Interviewer: A phenylalanine on one helix of our target, a LysR family transcriptional regulator from Pseudomonas, sits among the leucines of a 76-residue minibinder.

The target is: MIDGQLDVAISYFSRPLPTLNYQALYTEEIGIFCGQAHPLFSVEAPSLEQLKACDWIRHGFLPADQVLPIAPGRTSATAHHMEAVAHGVLAGTHLGYLPAHYALPWLRSGQMRALHPATLRYEVQHSMITHVGHPQSEAVQAFIADLLIEHGL

The starting binder is: LPIPPGGVPLDEAHIAKYLRLLLRLVEAGVDADVDLRRADDDDDDVDEDDIASRRGRLRIRESRPPDEMLISLRRR

Co-folded model of the target and the binder:
């Protein structure tokens, strides 16, 4: 554990603590996926009714106030980790929300398919997190400067 | 409103970029410790890699898929 020596964290989750500084770095896209054995896998453009009628696996990373493109009609599984969401999708039994970059290997292999990827999506933000008021060494300052440049900031 | 703990995996392309930035600092004599972790996992099996130069070291601990990247930097 490196808690007492932590200089920079990069994470999706931002905690609203007065001792932490949050700097937005980038957003990433979350989409809806089904696995190869799922009934909708071969349906070119599933309707909203078809999507709502499916079983969905819920992931605990969603913020309580996140507006989803489709509110699932029936959630029949809950996962605490992204791997478990992917497993339910790959099994062909559930639809699920996954980051597009995370699903990419299965999309390339044909094991998953994105459903309406141009429209049924939402974004999440990753931030750089540092301690308010802590002195930053020259090394930390250099890394932060380079990190911000990489993101056009 | 506060966002509850839990992870969206970090994009591997961004992780690769950040590690390259850290390696430049290692070449300049910085020791870097990186923990690529799932936020709620206390008992994960952890892969560990060391990359050393004559002046500095990059140590990486990783639990896949990581949803946070924790960085500590020290000058040698």
């Amino acid at each position: 554990m490196i808690d007492g020596q932590l200089d920079v964290a990069i994470s999706y989750f931002s905690r609203p603590l007065p001792t932490l500084n949050y700097q937005a770095l980038y957003t990433e896209e979350i989409g809806i996926f089904c696995g190869q054995a799922h009934p909708l896998f071969s349906v070119e453009a599933p309707s909203l009714e078809q999507l709502k009628a499916c079983d969905w696996i819920r992931h605990g990373f969603l913020p309580a106030d996140q507006v989803l493109p489709i509110a699932p009609g029936r959630t029949s599984a809950t996962a605490h980790h992204m791997e478990a969401v992917a497993h339910g999708v790959l099994a062909g039994t559930h639809l699920g929300y996954l980051p597009a970059h995370y699903a990419l290997p299965w999309l390339r292999s044909g094991q998953m398919r994105a459903l309406h990827p141009a429209t049924l999506r939402y974004e999440v933000q990753h931030s750089m997190i540092t301690h308010v008021g802590h002195p930053q060494s020259e090394a930390v300052q250099a890394f932060i400067a380079d990190l911000l440049i990489e993101h056009g900031l | 409103l506060p966002i509850p703990p839990g992870g969206v995996p970090l994009d591997e392309a961004h992780i690769a970029k950040y590690l390259r930035l850290l390696l430049r600092l290692v070449e300049a004599g910085v020791d870097a410790d990186v923990d690529l972790r799932r936020a709620d996992d206390d008992d994960d099996d952890v892969d560990e890699d060391d990359i050393a130069s004559r002046r500095g070291r990059l140590r990486i601990r990783e639990s896949r898929p990581p949803d946070e990247m924790l960085i500590s930097l020290r000058r040698r």

How do they fit together?

Designer: Every structure and outcome here is a computed prediction, with nothing measured in an assay. That phenylalanine is target F143, covered by L21, L22 and L25 of the binder's helix and by I71 and L73 of its last strand. This strand pairs, backbone to backbone, with target D7, V8 and I10, while the binder's N-terminal loop reaches target Y12, H101 and H126. Each variant is built on and compared with the incumbent, the best design so far.

Interviewer: With P4D+L73R, would the binder hold the target more firmly?

Designer: No, far less firmly, by prediction. Binder P4 has no steady partner, but L73 nestles against target A139, V140 and F143. The variant has no reliable pose. A charge in that nonpolar patch is a plausible cause, though the mutations aren't separated.

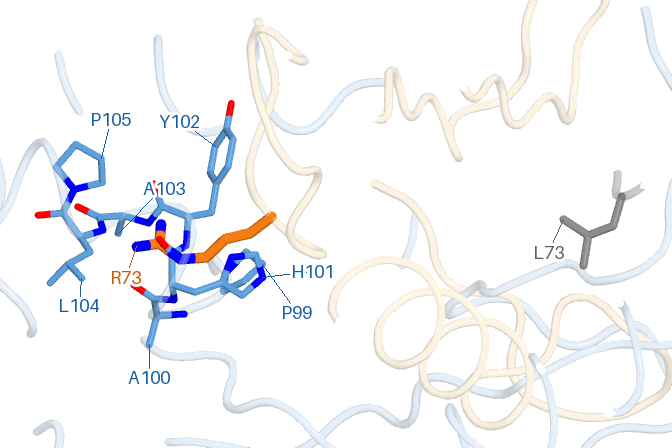
L73R overlaid on the earlier pose, with the old side chain gray, the new one orange and target residues, including H101 and Y102, blue. Throughout, dashed lines are the polar contacts of just the one model drawn; only those that persist from model to model count as bonds in the text.

Interviewer: What's L10A+L22Q likely to do to binding?

Designer: Likely diminish it greatly, with no dependable placement predicted. Binder L10 rests on target H126, and binder L22 on target F143. Alanine shortens one side chain and glutamine makes the other polar, so either could cost packing.

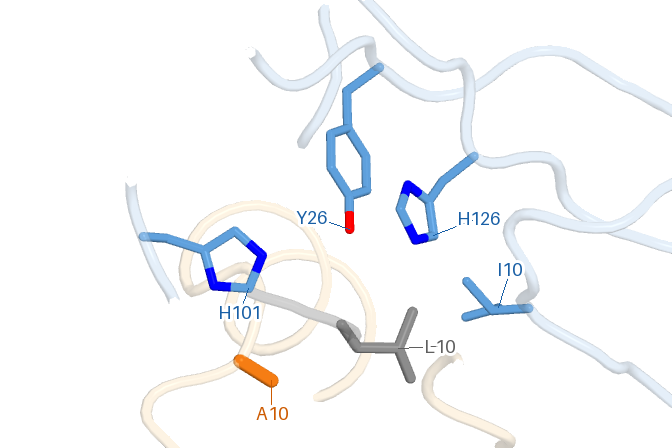
L10A overlaid on the earlier pose, with target I10, Y26, H101 and H126.

Interviewer: How does binding shift, if at all, with Y18W+P65N?

Designer: It's predicted to shift upward. Like the tyrosine, binder W18 packs against target I10, L147 and H151 and hydrogen-bonds to H151, but its larger ring also reaches target Y26. Binder N65 only grazes target E83 and Y102, where proline packs. The broader ring may explain the gain, though neither mutation is tested alone. Both enter the new incumbent.

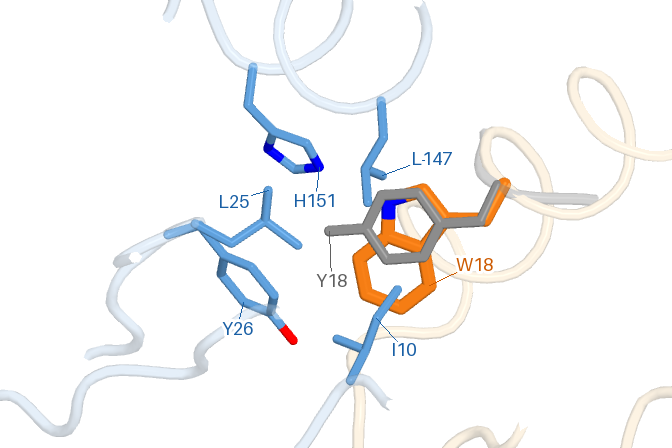
Y18W with target I10, Y26, L147 and H151.

Interviewer: Does G7A+I71F improve recognition of the target?

Designer: No, predicted recognition worsens sharply. Binder G7 brushes target H59 and M82, while binder I71 pairs with the backbone of target D7 and V8 and packs against target V8 and F143. Neither replacement keeps a steady contact. The pose shifts, and binder V8 loses target Y12 and H126. Perhaps phenylalanine is too bulky for the strand pairing, or alanine restricts the loop.

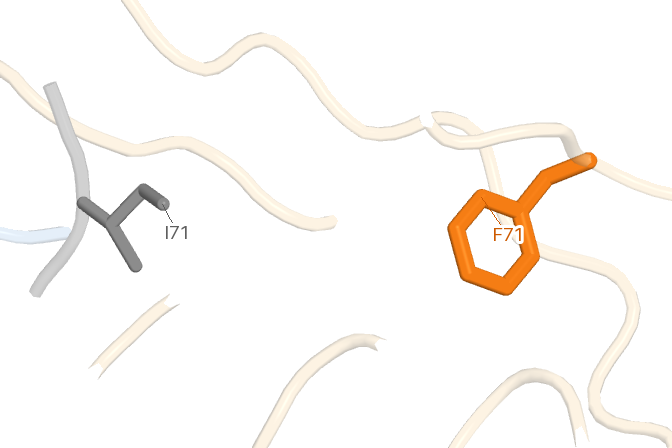
I71F, with the old binder overlaid on the new pose and no target residue near enough to draw.

Interviewer: What happens if we go with L22F+L70M?

Designer: Predicted binding gets much weaker. In the incumbent, L22 meets target F143, and L70 lies on target L6 and A9. Both replacements are hydrophobic, yet no trustworthy pose emerges, which suggests that shape matters too.

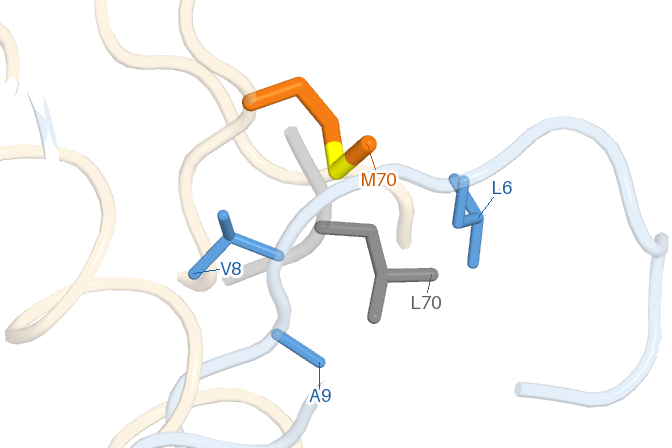
L70M overlaid on the earlier pose, with target L6, V8 and A9.

Interviewer: Does P4H+L22Y leave binding unchanged?

Designer: No, modelled binding goes down steeply, and the placement becomes uncertain. Binder P4 only skims target S14, whereas binder L22 sits against target F143. I suspect an aromatic ring crowds that spot, but the histidine could contribute.

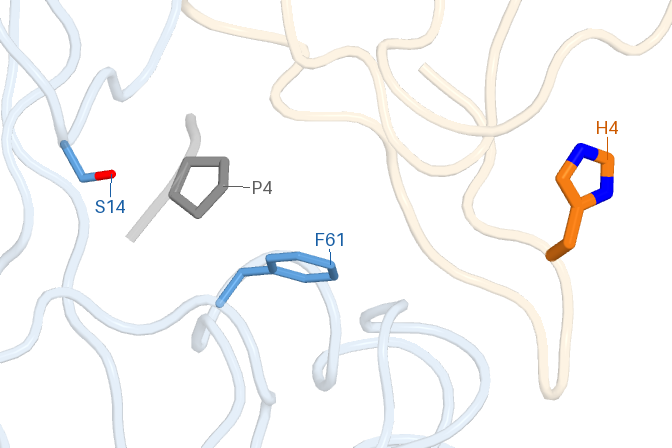
P4H overlaid on the earlier pose, with target S14 and F61.

Interviewer: Would P4S+D40G give a firmer hold?

Designer: No, the predicted hold is about the same. Binder S4 brushes target Y12 as well as the S14 that proline skims, and glycine gives up binder D40's packing against target F61. Neither original loop side chain seems essential. The incumbent stays.

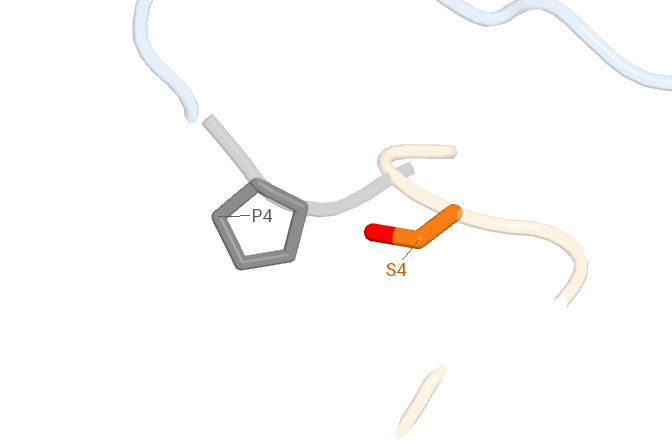
P4S, with the old binder overlaid on the new pose and no target residue near enough to draw.

Interviewer: What's the likely effect of P5V+H14E?

Designer: It's expected to diminish binding. Binder position 5 trades light contact with target Y12 and S14 for packing against H80. On the binder's helix, E14 keeps histidine's contact with target Y26 but loses H151. The pose shifts, gaining backbone hydrogen bonds to target H80 and S11 while losing the one to H126 and salt bridges to E83 and E150. Apparently the gains don't cover the losses.

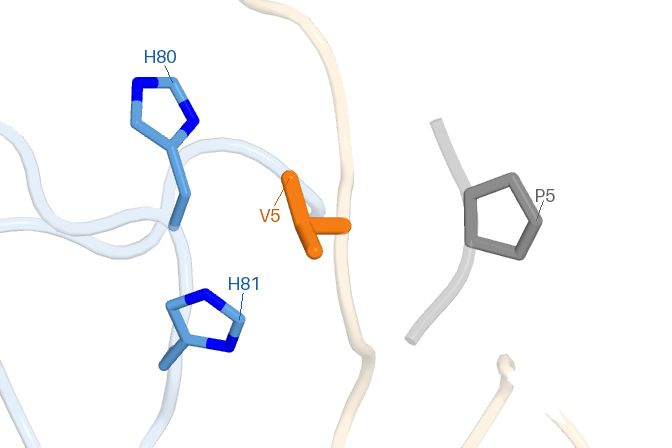
P5V, with the old binder overlaid on the new pose, beside target H80 and H81.

Interviewer: Can you tell me whether binding shifts with L10H+R64N?

Designer: It shifts far downward in the prediction, leaving no credible pose. Binder L10 leans on target H126, while binder R64 has no steady partner. That points tentatively to the loop needing its leucine, which the more polar histidine may replace poorly.

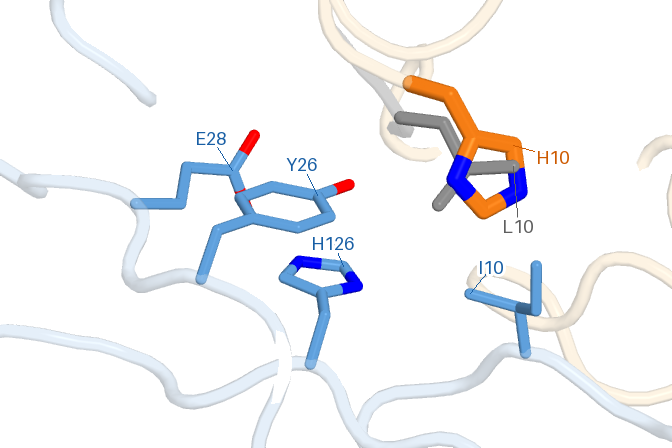
L10H with target I10, Y26, E28 and H126.

Interviewer: Does L70K+L73R confer better recognition?

Designer: No, computed recognition is far worse, and the binder can't be placed reliably. Its L70 covers target L6 and A9, and its L73 covers target A139, V140 and F143. Burying charges against those nonpolar surfaces would probably be costly, since they must shed water.

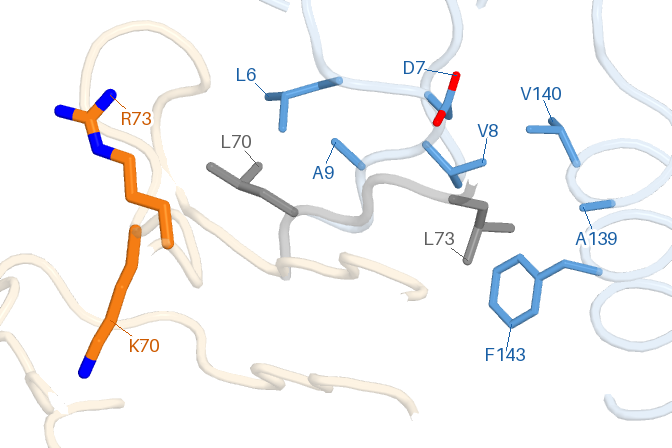
L70K+L73R overlaid on the earlier pose, with target L6, A9, A139, V140 and F143.

Interviewer: What happens to binding with V8R+H14M?

Designer: It's predicted to weaken. Binder M14 keeps histidine's partners, target Y26 and H151. Binder R8 keeps target Y12 and reaches M82, but loses valine's packing and backbone hydrogen bond with H126. Although binder D67 gains target Y12, binder L10 also leaves H126, and the salt bridges to target E83 and E150 go. A loosened loop may be responsible.

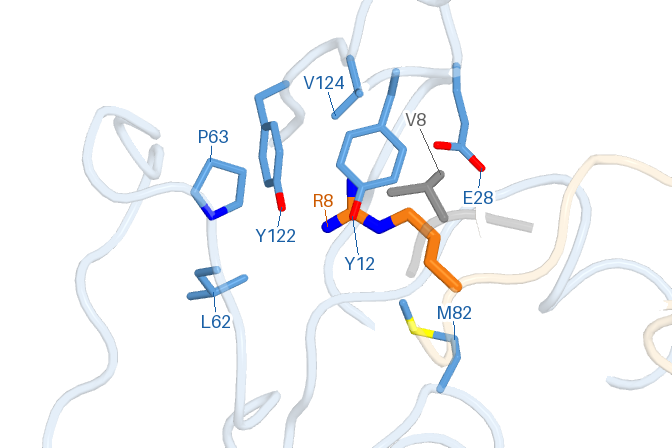
V8R with target residues including Y12, E28, M82 and V124.

Interviewer: Is binding unchanged by L70Y+I71L?

Designer: No, predicted binding goes far down, with no convincing pose. Binder L70 faces target L6 and A9, and binder I71 faces target V8 and F143. Tyrosine adds bulk, and leucine lacks the beta branching that suits isoleucine to strands. Either might upset the pairing.

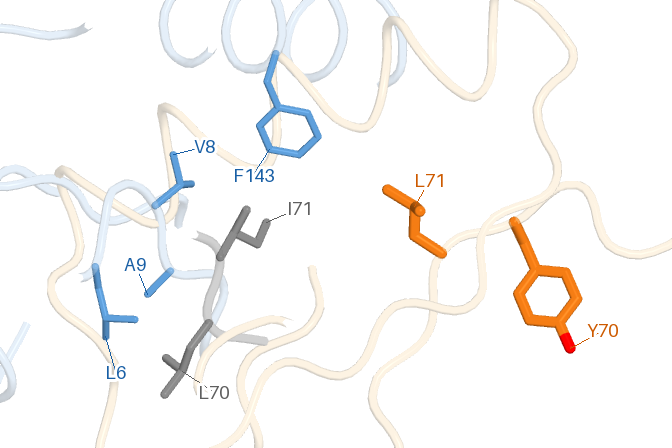
L70Y+I71L overlaid on the earlier pose, with target L6, V8, A9 and F143.

Interviewer: If the binder carried W18Y+L22A, would it grip more firmly?

Designer: No, the modelled grip is much weaker. Returning to tyrosine keeps target I10, L147 and H151 but forfeits Y26. Binder A22 scarcely reaches target F143, which leucine covers, and binder H14 loses target H151. Thinner packing along the helix is the likely explanation.

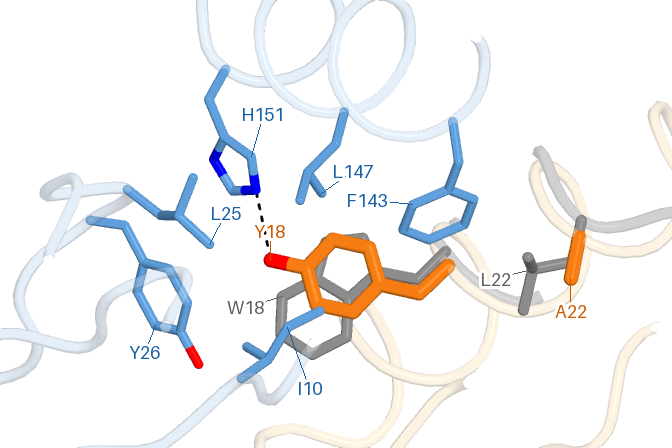
W18Y+L22A with target I10, Y26, F143, L147 and H151.

Interviewer: What's R64Q+L73Q likely to do?

Designer: It's expected to diminish binding severely, and the pose is unresolved. Binder R64 has no steady contact to lose, so suspicion falls on L73. Its patch of target A139, V140 and F143 may reject even an uncharged polar side chain.

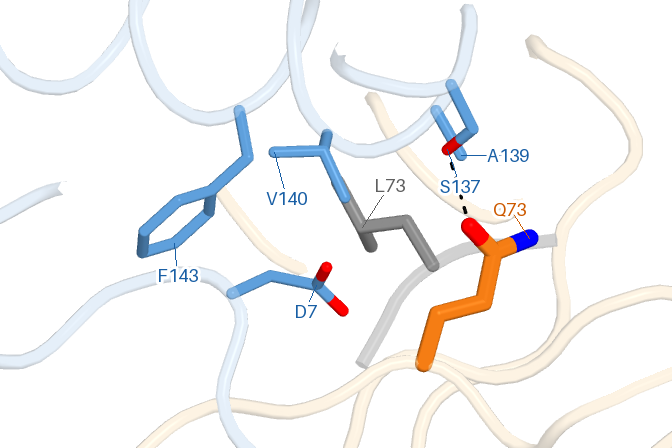
L73Q with target D7, A139, V140 and F143.

Interviewer: Which way does binding shift, if at all, with V8I+E68L?

Designer: Upward, by prediction. Binder I8 keeps valine's packing with target Y12 and H126 and the backbone hydrogen bond to H126, and adds target F61 and V124. Binder E68 packs against target S11, whereas L68 only grazes target I10 and S11. Elsewhere, binder L1 settles onto target V8, A9 and I129. Extra nonpolar burial plausibly helps, though neither mutation can take sole credit. Both join the incumbent.

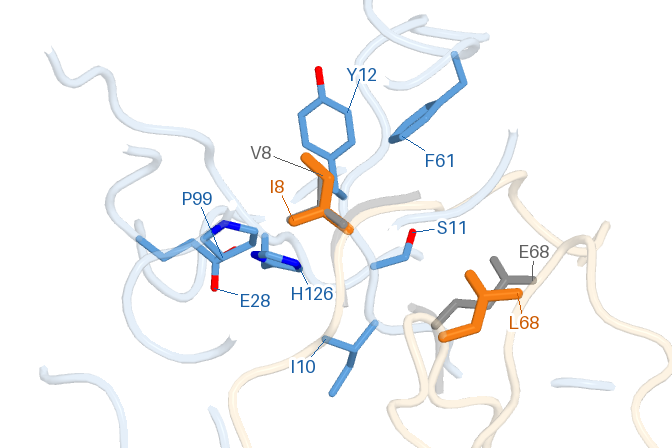
V8I+E68L with target residues including I10, S11, Y12, F61 and H126.

Interviewer: Does K17A+L21I improve recognition?

Designer: No, predicted recognition is essentially unaffected. Binder A17 still touches target E150 but lacks lysine's salt bridge. Binder I21 keeps target F143, D146 and E150 while losing L147. A new salt bridge from binder R75 to target E138 may compensate. Neither mutation is kept.

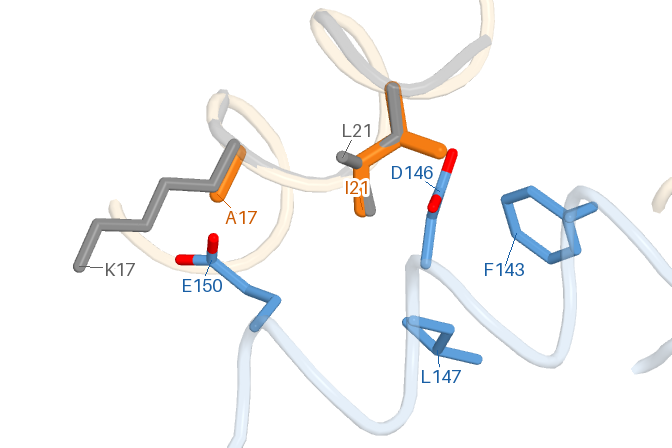
K17A+L21I with target F143, D146, L147 and E150.

Interviewer: And what happens if we go with P5A+D35F?

Designer: Computed binding gets weaker. Binder P5 now rests on target F13, and binder D35, in the first strand, on target I2. Alanine merely brushes target H80, and phenylalanine finds no steady partner. Despite new contacts with target E83, S11 and Y12, binder L1 comes off target L6, V8 and A9, which may account for the decline.

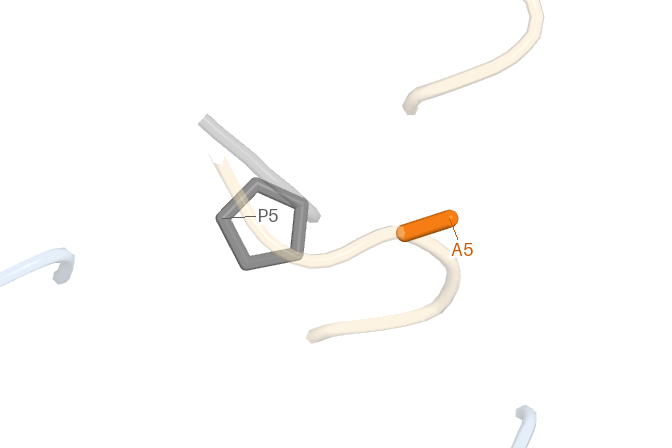
P5A, with the old binder overlaid on the new pose and no target residue near enough to draw.

Interviewer: Does H14Y+N65F leave binding as it is?

Designer: No, predicted binding drops a long way. Binder H14 lies against target Y26 and H151, and binder N65 now against target Y102. Larger aromatic side chains might crowd either site, but without a reliable pose the contacts can't settle it.

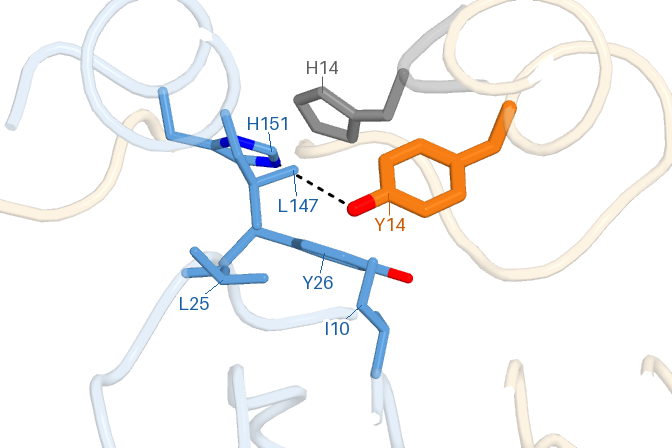
H14Y with target I10, Y26, L147 and H151.

Interviewer: Which design comes out best?

Designer: The incumbent carrying V8I+Y18W+P65N+E68L. It's predicted to bind far better than the start, and its interface is modelled with confidence.

Its sequence is: LPIPPGGIPLDEAHIAKWLRLLLRLVEAGVDADVDLRRADDDDDDVDEDDIASRRGRLRIRESRNPDLMLISLRRR

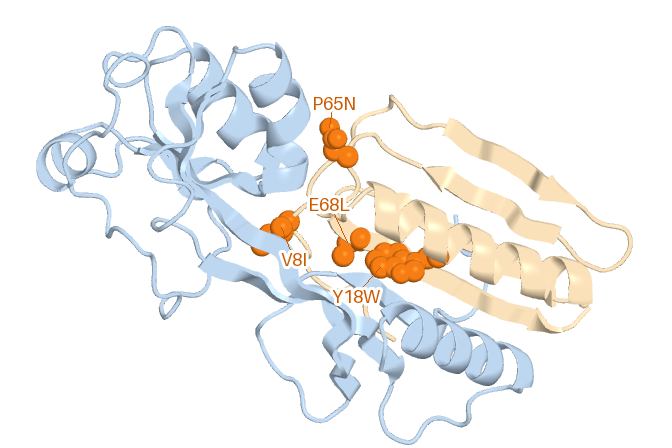
The whole final complex, with the target pale blue, the binder pale orange and the side chains of V8I+Y18W+P65N+E68L as orange spheres.

Interviewer: So what does this target want from a binder?

Designer: Since the mutations come in pairs, each positional preference is an inference. The predictions favor a strand paired with target D7 through I10, carrying binder L70, I71 and L73, and aliphatic cover for target F143, notably binder L22. They favor a broad, hydrogen-bonding aromatic at binder position 18, with H14 alongside it against target Y26 and H151. In the binder's loop, they favor branched nonpolar side chains, I8 and L10, against target H126, with the backbone hydrogen bond intact. Binder positions 17, 21 and 40 appear to allow some change.

They disfavor charged or polar side chains at binder position 73, and smaller, polar or aromatic ones at 22. Even conservative swaps at binder 70 and 71 appear only in variants predicted to bind far worse, so this surface seems to want the right shape as well as hydrophobicity.